User: How does this antibody Fv sit on its target, an AlpA family phage regulatory protein?

Target: MNRNYVINERERRAITGISRSTWHRWEKAGLVPRRIQLGPRRVAWYLADINDWLEERARDTDPLTT

Starting design: VH: EVQLQQSGPELVKPGASVKISCKASGYTSDDTSFNWVKQSPEKSLEWIGEMFLDEDEATYNQNFKAKATLTVDQSSSTAYMQLKSLTSEDSAVYYCAREEYTVKPDKIPSFDVWGTGTTVTVSS VL: DIQMTQSPASLSASVGATVTITCRTSENVNNVFAWYQQRQGKSPQLLVYAASKLADGVPSRFSGSGSGTQYSLKINSLQSEDVARYYCQHSWEAPLTFGGGTQLEIK

Here is the predicted structure of the unmutated complex.
């Protein structure tokens, strides 16, 4: 199982369609998967977590759109 | 202590352009954006856009996308906003404001430091 | 765009009174919401973030509350230095929008 595959900010933005600032505010509010700090200037997300979150949105309510 | 010092007042003619600066001092954040806000003479506030200090593209309010251009100089921690094709409707006080995205997991960012404001007056 | 309806537009109260300013949003903003104070001739200053958390240095007589589409700022034991214009703001998604403001005066 490749649940440790990570994506960067640009890849996360391309997948979710949600801006950096909006996503960050939602992260701090506890509403979306949190980032992993890999280094001082390097953040990532588990792709599996992003996909799980998207599947929950599709099942429960209309997905958040731009 | 963090302060945002903005450039001084501008008196300009219709059709001109201006460039407003916003310099941060005492800056230590890992992840920071500069936001710009227009305050009309009627005291309404409008968000113009934001730009992260470490990115080369800004996010704009659609109403300002043809009016404003946001840039940053990361080495001097200075944000800039250029307003073009000025009309009397652009006469306002313009603020920059900082959002600091701290490492604390449950602090939602907000505009915690505001600049000193720049009055732009477009003469008729 | 998320519309912000702030009320009242102006408010006059005596020192020591308790006042409440309200802000309704056209959509759920999930407590990604702030209040600002602007004294005459000054820049705005953050009072409340995350709907209910006080910014550093803000007196405890200020409190924020609300959720979903309805939010309030309460000022207990009103002081003369509280004369200012107050704004609500959501930052749930772009564009960020502000309420129309409330001018508070002491009578």

Expert: VH Asp31, Asp54 and Glu55 form salt bridges with target Arg20, while VH Glu50 and Glu99 pair with target Arg25. CDR-H3 lies along the target helix bearing His24 and Lys28, and VL covers target Arg25, Trp26 and Leu31.

All structures and binding effects here are computed, not measured. Numbering is sequential along each chain.

User: What do VH F52E and D54A do?

Expert: VH Phe52 rests against target Arg20 and Ser21, and VH Asp54 pairs with that arginine. The variant is predicted to be severely damaging and has no reliable pose. Losing both packing and a salt bridge probably outweighs the new acid.

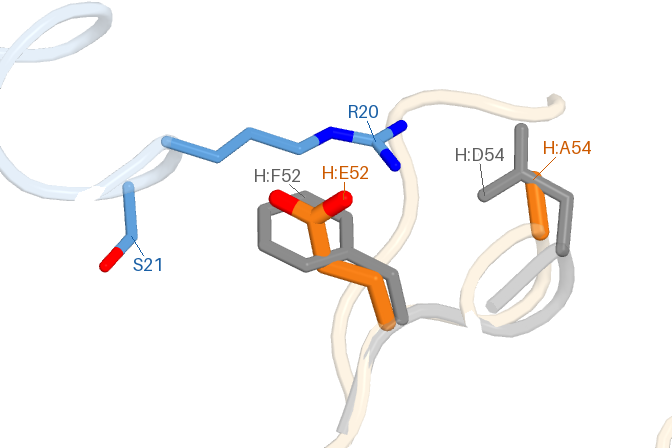
VH F52E and D54A near target Arg20 and Ser21, with old side chains gray, new ones orange and target residues blue. Only one of the repeated predictions is pictured each time, with dashes for its possible hydrogen bonds; the description keeps to bonds found in a majority of the models.

User: And VL S91L?

Expert: VL Ser91 touches target Arg25 and makes a backbone hydrogen bond with it. The mutation is predicted to be neutral and is not kept. Leucine preserves both contacts, plausibly because the bond needs no particular side chain.

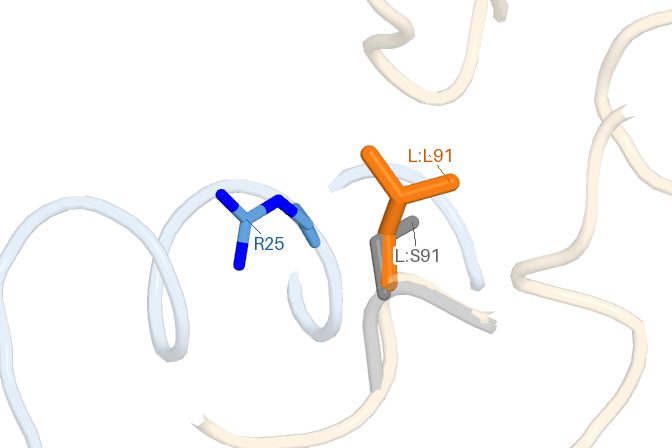
VL S91L beside target Arg25.

User: What about VH P105V?

Expert: VH Pro105 only grazes target Lys28. Predicted affinity is higher with valine, so this becomes the parent sequence for further mutations. A backbone hydrogen bond to target Lys28 appears here as one from VH Lys104 disappears. Removing proline frees a backbone NH and may let the loop settle differently.

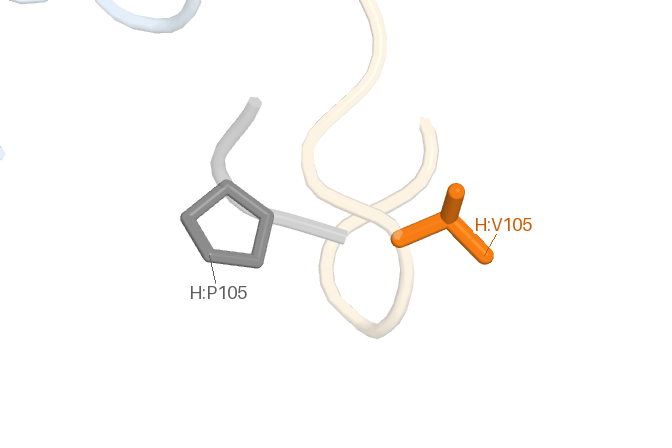
VH P105V in CDR-H3.

User: How does VL W92Y fare?

Expert: VL Trp92 lies against target Trp26 and Leu31, with a backbone hydrogen bond to the former. The variant is a poorer predicted binder. Tyrosine holds target Trp26 but misses Leu31, suggesting that the smaller ring covers this hydrophobic patch less well.

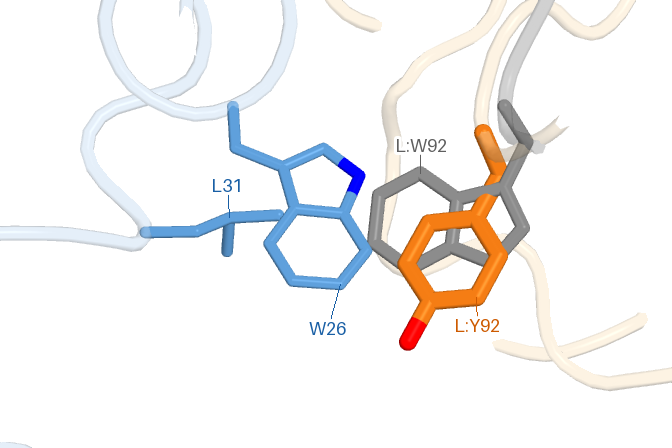
VL W92Y with target Trp26 and Leu31.

User: Suppose VH D31T and E55L accompany VL S91L?

Expert: VH Asp31 now pairs with target Arg20 and Arg35, VH Glu55 pairs with target Arg13 and Arg20, and VL Ser91 contacts target Arg25. Predicted affinity is far lower, and no dependable pose emerges. Since VL S91L alone changes little, the two lost acids are the likelier cause.

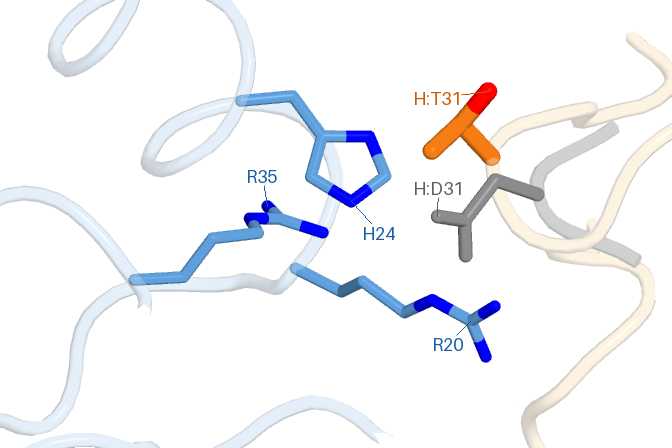
VH D31T near target Arg20, His24 and Arg35.

User: What happens with VH D30S?

Expert: VH Asp30 has a backbone hydrogen bond to target Arg20 and a salt bridge to Arg41. Serine is predicted to be tolerated, though it is not adopted. Only the backbone bond survives, so that salt bridge seems dispensable.

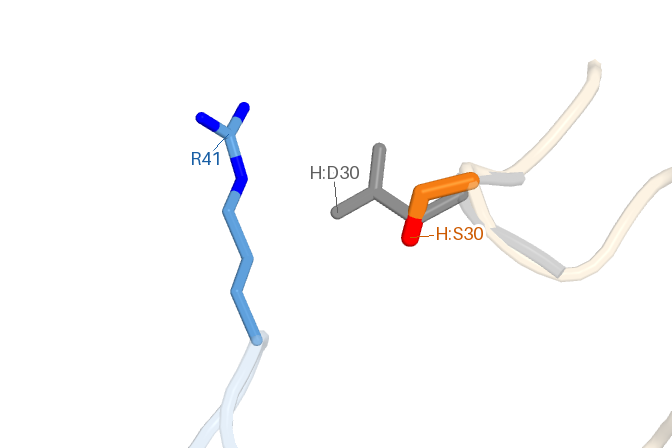
VH D30S beside target Arg41.

User: And VH E99Y with P109Y?

Expert: VH Glu99 pairs with target Arg25, while VH Pro109 nestles against target His24, Arg25 and Lys28. The pair is predicted to be strongly deleterious, leaving the binding pose uncertain. Two bulky rings may crowd the helix while removing a countercharge.

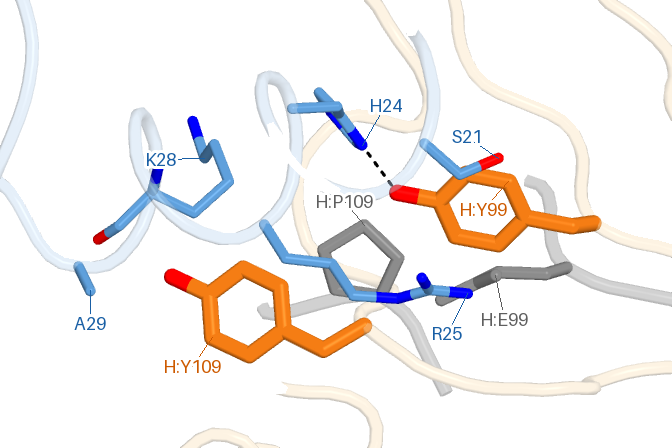
VH E99Y and P109Y around target His24, Arg25 and Lys28.

User: What of VH F52V, E99D and Y101S?

Expert: VH Phe52 touches target Arg20, Ser21 and His24; VH Glu99 pairs with target Arg25; VH Tyr101 meets target His24, Glu27, Lys28 and Arg35. This is a much poorer predicted binder, with no trustworthy placement. All three side chains shrink and may fall short of their partners.

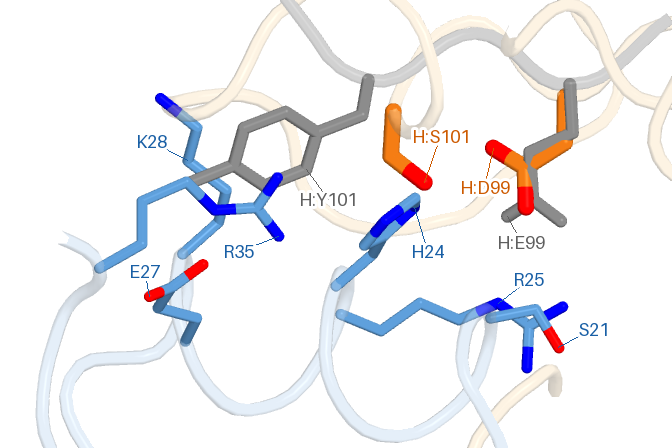
VH Y101S and E99D near target His24, Arg25 and Glu27.

User: How about VH Y101H with VL V32I?

Expert: VH Tyr101 has the contacts just described, including a hydrogen bond to target Glu27, and VL Val32 touches target Arg25. Together the mutations are predicted to be beneficial, and both enter the parent sequence. Histidine hydrogen-bonds to target His24 and touches Ser21, while isoleucine extends its packing to target Trp26 and Ala29. Either could improve the fit to the helix.

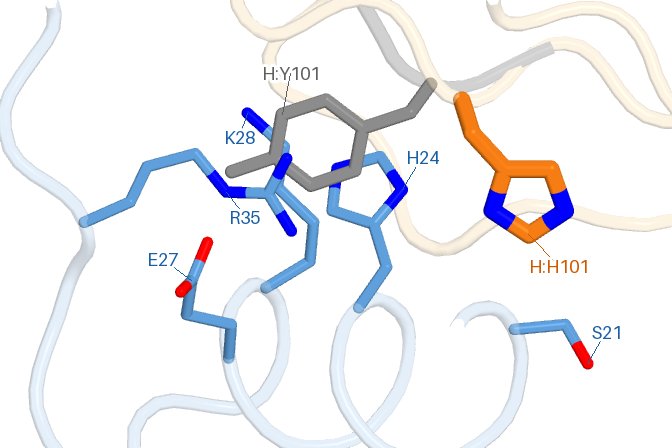
VH Y101H with target Ser21, His24 and Glu27.

User: What about VH I108V with VL S91L and W92Y?

Expert: VH Ile108 contacts target Lys28 and Ala29, VL Ser91 meets target Arg25, and VL Trp92 covers target Trp26 and Leu31. Predicted affinity is higher, and all three carry forward. Valine and leucine both lie against target Arg25, which regains its salt bridge to VH Glu50, while tyrosine again misses target Leu31. Better seating of the arginine may offset tyrosine's earlier cost, but no single mutation can be credited.

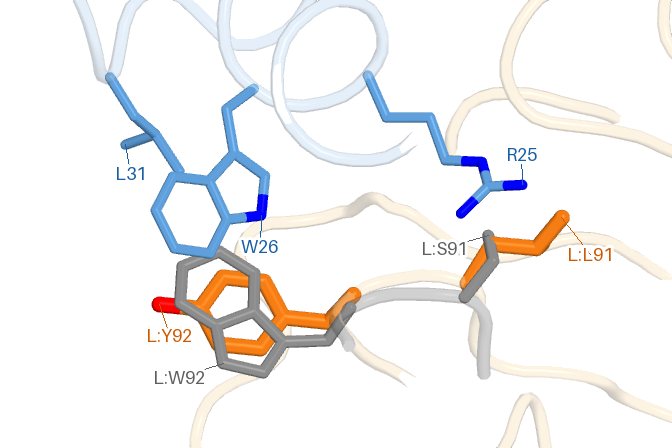
VL S91L and W92Y by target Arg25, Trp26 and Leu31.

User: And VH E50P with VL L96Y?

Expert: VH Glu50 bonds to target Ser21 and Arg25, and VL Leu96 touches that arginine. The combination is predicted to be highly damaging. Proline makes no lasting contact, and tyrosine's new hydrogen bonds to target Thr22 and Arg25 apparently cannot compensate.

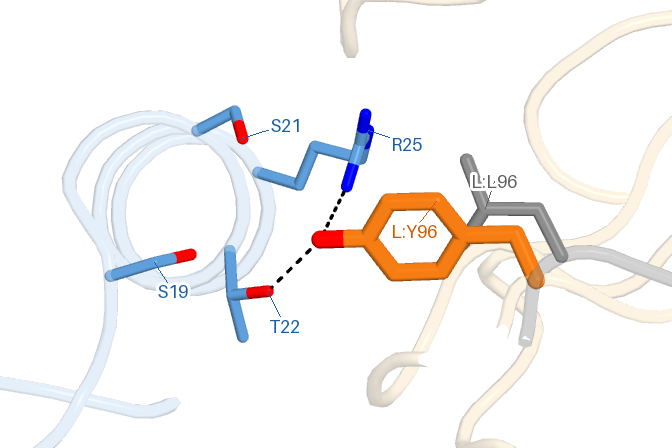
VL L96Y near target Thr22 and Arg25.

User: What do VH V103E and K107E do?

Expert: Neither original residue contacts the target consistently. The variant is predicted to be advantageous and becomes the parent sequence. VH Glu103 pairs with target Lys28 and Arg35 and hydrogen-bonds to His24, despite the target's nearby Glu27. VH Glu107 only brushes target Lys28, though its charge reversal may also suit this basic surface.

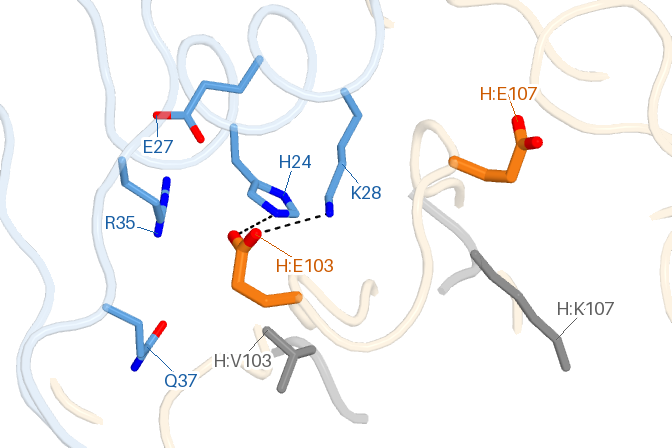
VH V103E and K107E with target His24, Glu27, Lys28 and Arg35.

User: How do VH E99Y and E103D fare with VL I32L?

Expert: VH Glu99 pairs with target Arg25, VH Glu103 with target Lys28 and Arg35, and VL Ile32 spans target Arg25, Trp26 and Ala29. Predicted affinity is much lower. Tyrosine and leucine merely touch target Arg25, aspartate loses steady contact, and VH Glu50 loses its salt bridge. Weaker charge pairing probably contributes.

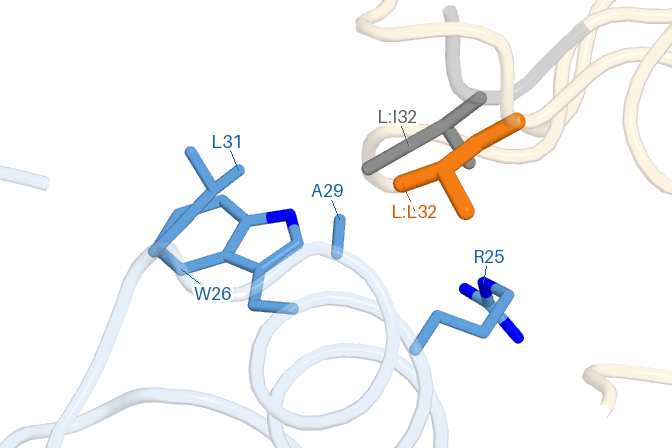
VL I32L beside target Arg25, Trp26 and Ala29.

User: And VH F52Y, E103R and D106E?

Expert: VH Phe52 rests on target Arg20 and Ser21. Both acids pair with target Lys28, and VH Glu103 also with target Arg35. The set is predicted to be deleterious. Tyrosine preserves the packing, but the salt bridges at both other positions vanish, and the basic patch may repel the new arginine.

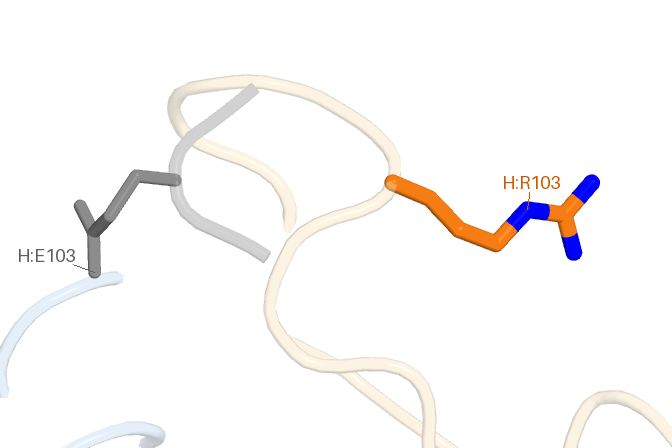
VH E103R in CDR-H3.

User: What about VH D31Q and D54K?

Expert: Both aspartates form salt bridges with target Arg20. The result is a poorer predicted binder. Hydrogen bonds replace the bridges, and lysine sits near target Arg41, so less attraction and added repulsion are plausible causes.

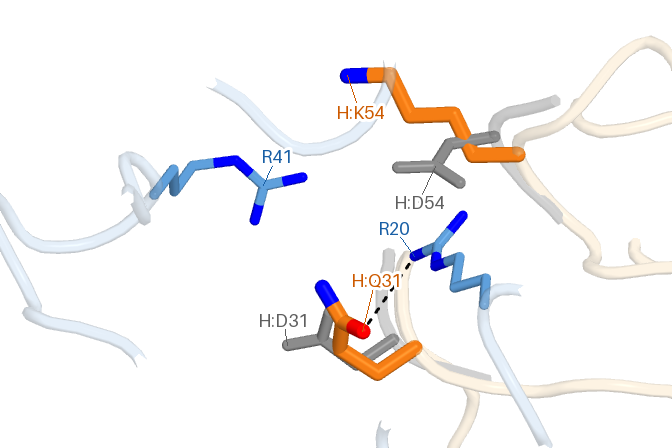
VH D31Q and D54K near target Arg20 and Arg41.

User: Suppose VH E50Y and V105Q come with VL Y92F?

Expert: VH Glu50 bonds to target Ser21 and Arg25, while VH Val105 and VL Tyr92 make backbone hydrogen bonds to target Lys28 and Trp26, respectively. Predicted affinity is far lower. Both backbone bonds persist, and VH Tyr50 hydrogen-bonds to target Ser19 and Ser21. The likely cost is lost salt bridges at VH position 50 and VH Asp106.

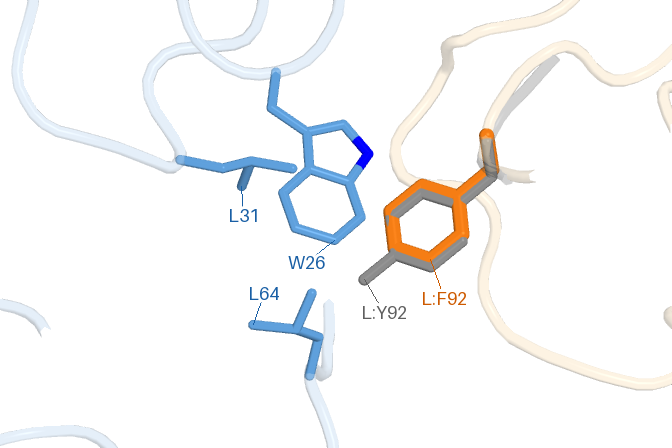
VL Y92F with target Trp26, Leu31 and Leu64.

User: What happens with VH D30N, E55D and H101F?

Expert: VH Asp30 has its backbone bond to target Arg20, VH Glu55 pairs with target Arg13 and Arg20, and VH His101 contacts target Ser21 and His24. The variant is predicted to be neutral and is set aside. Asparagine keeps the bond, aspartate adds a bridge to target Arg10, and phenylalanine packs without hydrogen bonding. Gains may balance losses, which include VH Glu103's bridge to target Lys28.

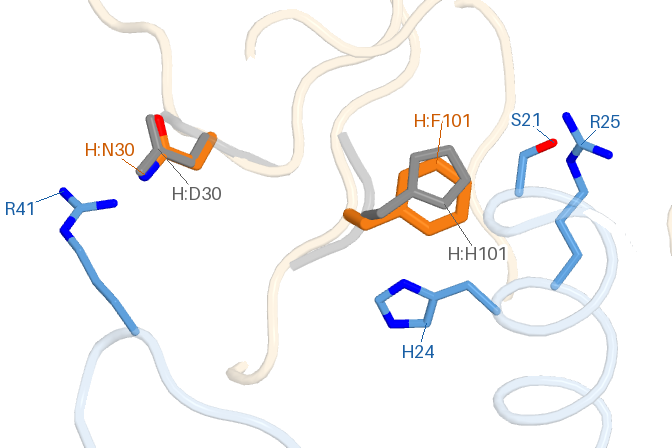
VH H101F and D30N near target Ser21, His24, Arg25 and Arg41.

User: And VH T102S and D106S with VL N30R?

Expert: VH Thr102 skims target His24 and Lys28, VH Asp106 pairs with that lysine, and VL Asn30 touches target Leu31. These mutations are predicted to be tolerated but are not retained. Arginine still touches target Leu31, and both serines make only glancing contact, so the lost bridge appears expendable here.

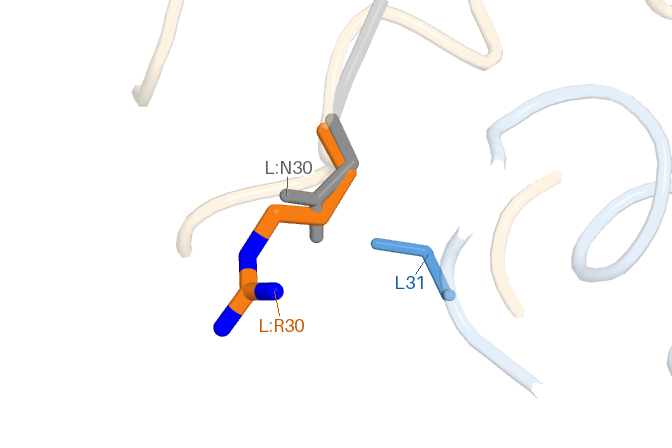
VL N30R beside target Leu31.

User: Which design comes out best?

Expert: It carries VH Y101H, V103E, P105V, K107E and I108V with VL V32I, S91L and W92Y. Its predicted affinity is far higher than the starting design's, and its interface is confidently modelled.

Final design: VH: EVQLQQSGPELVKPGASVKISCKASGYTSDDTSFNWVKQSPEKSLEWIGEMFLDEDEATYNQNFKAKATLTVDQSSSTAYMQLKSLTSEDSAVYYCAREEHTEKVDEVPSFDVWGTGTTVTVSS VL: DIQMTQSPASLSASVGATVTITCRTSENVNNIFAWYQQRQGKSPQLLVYAASKLADGVPSRFSGSGSGTQYSLKINSLQSEDVARYYCQHLYEAPLTFGGGTQLEIK

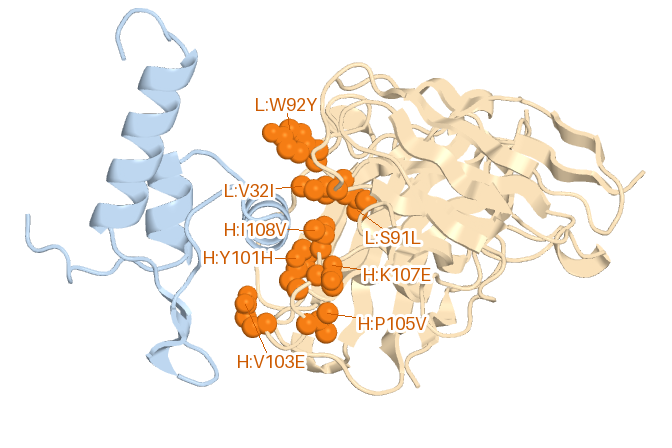
The final complex, with the target pale blue, the binder pale orange and mutated side chains as orange spheres.

User: What does this target want from a binder?

Expert: The predictions favor acids facing its basic residues: VH Glu50 and Glu99 at target Arg25, VH positions 31, 54 and 55 around target Arg20, and VH Glu103 near target Lys28 and Arg35. They also favor rings at VH 52 and 101, valine over proline at VH 105, and nonpolar packing from VH 108 and 109 and VL 32 and 96. An aromatic at VL 92 covers target Trp26, with tryptophan preferred to tyrosine when compared alone.

They disfavor replacing the central acids with aromatics or proline, and adding positive charge at VH 54 or 103. Most of these preferences are inferred from combined mutations, so the overall pattern is firmer than any single assignment.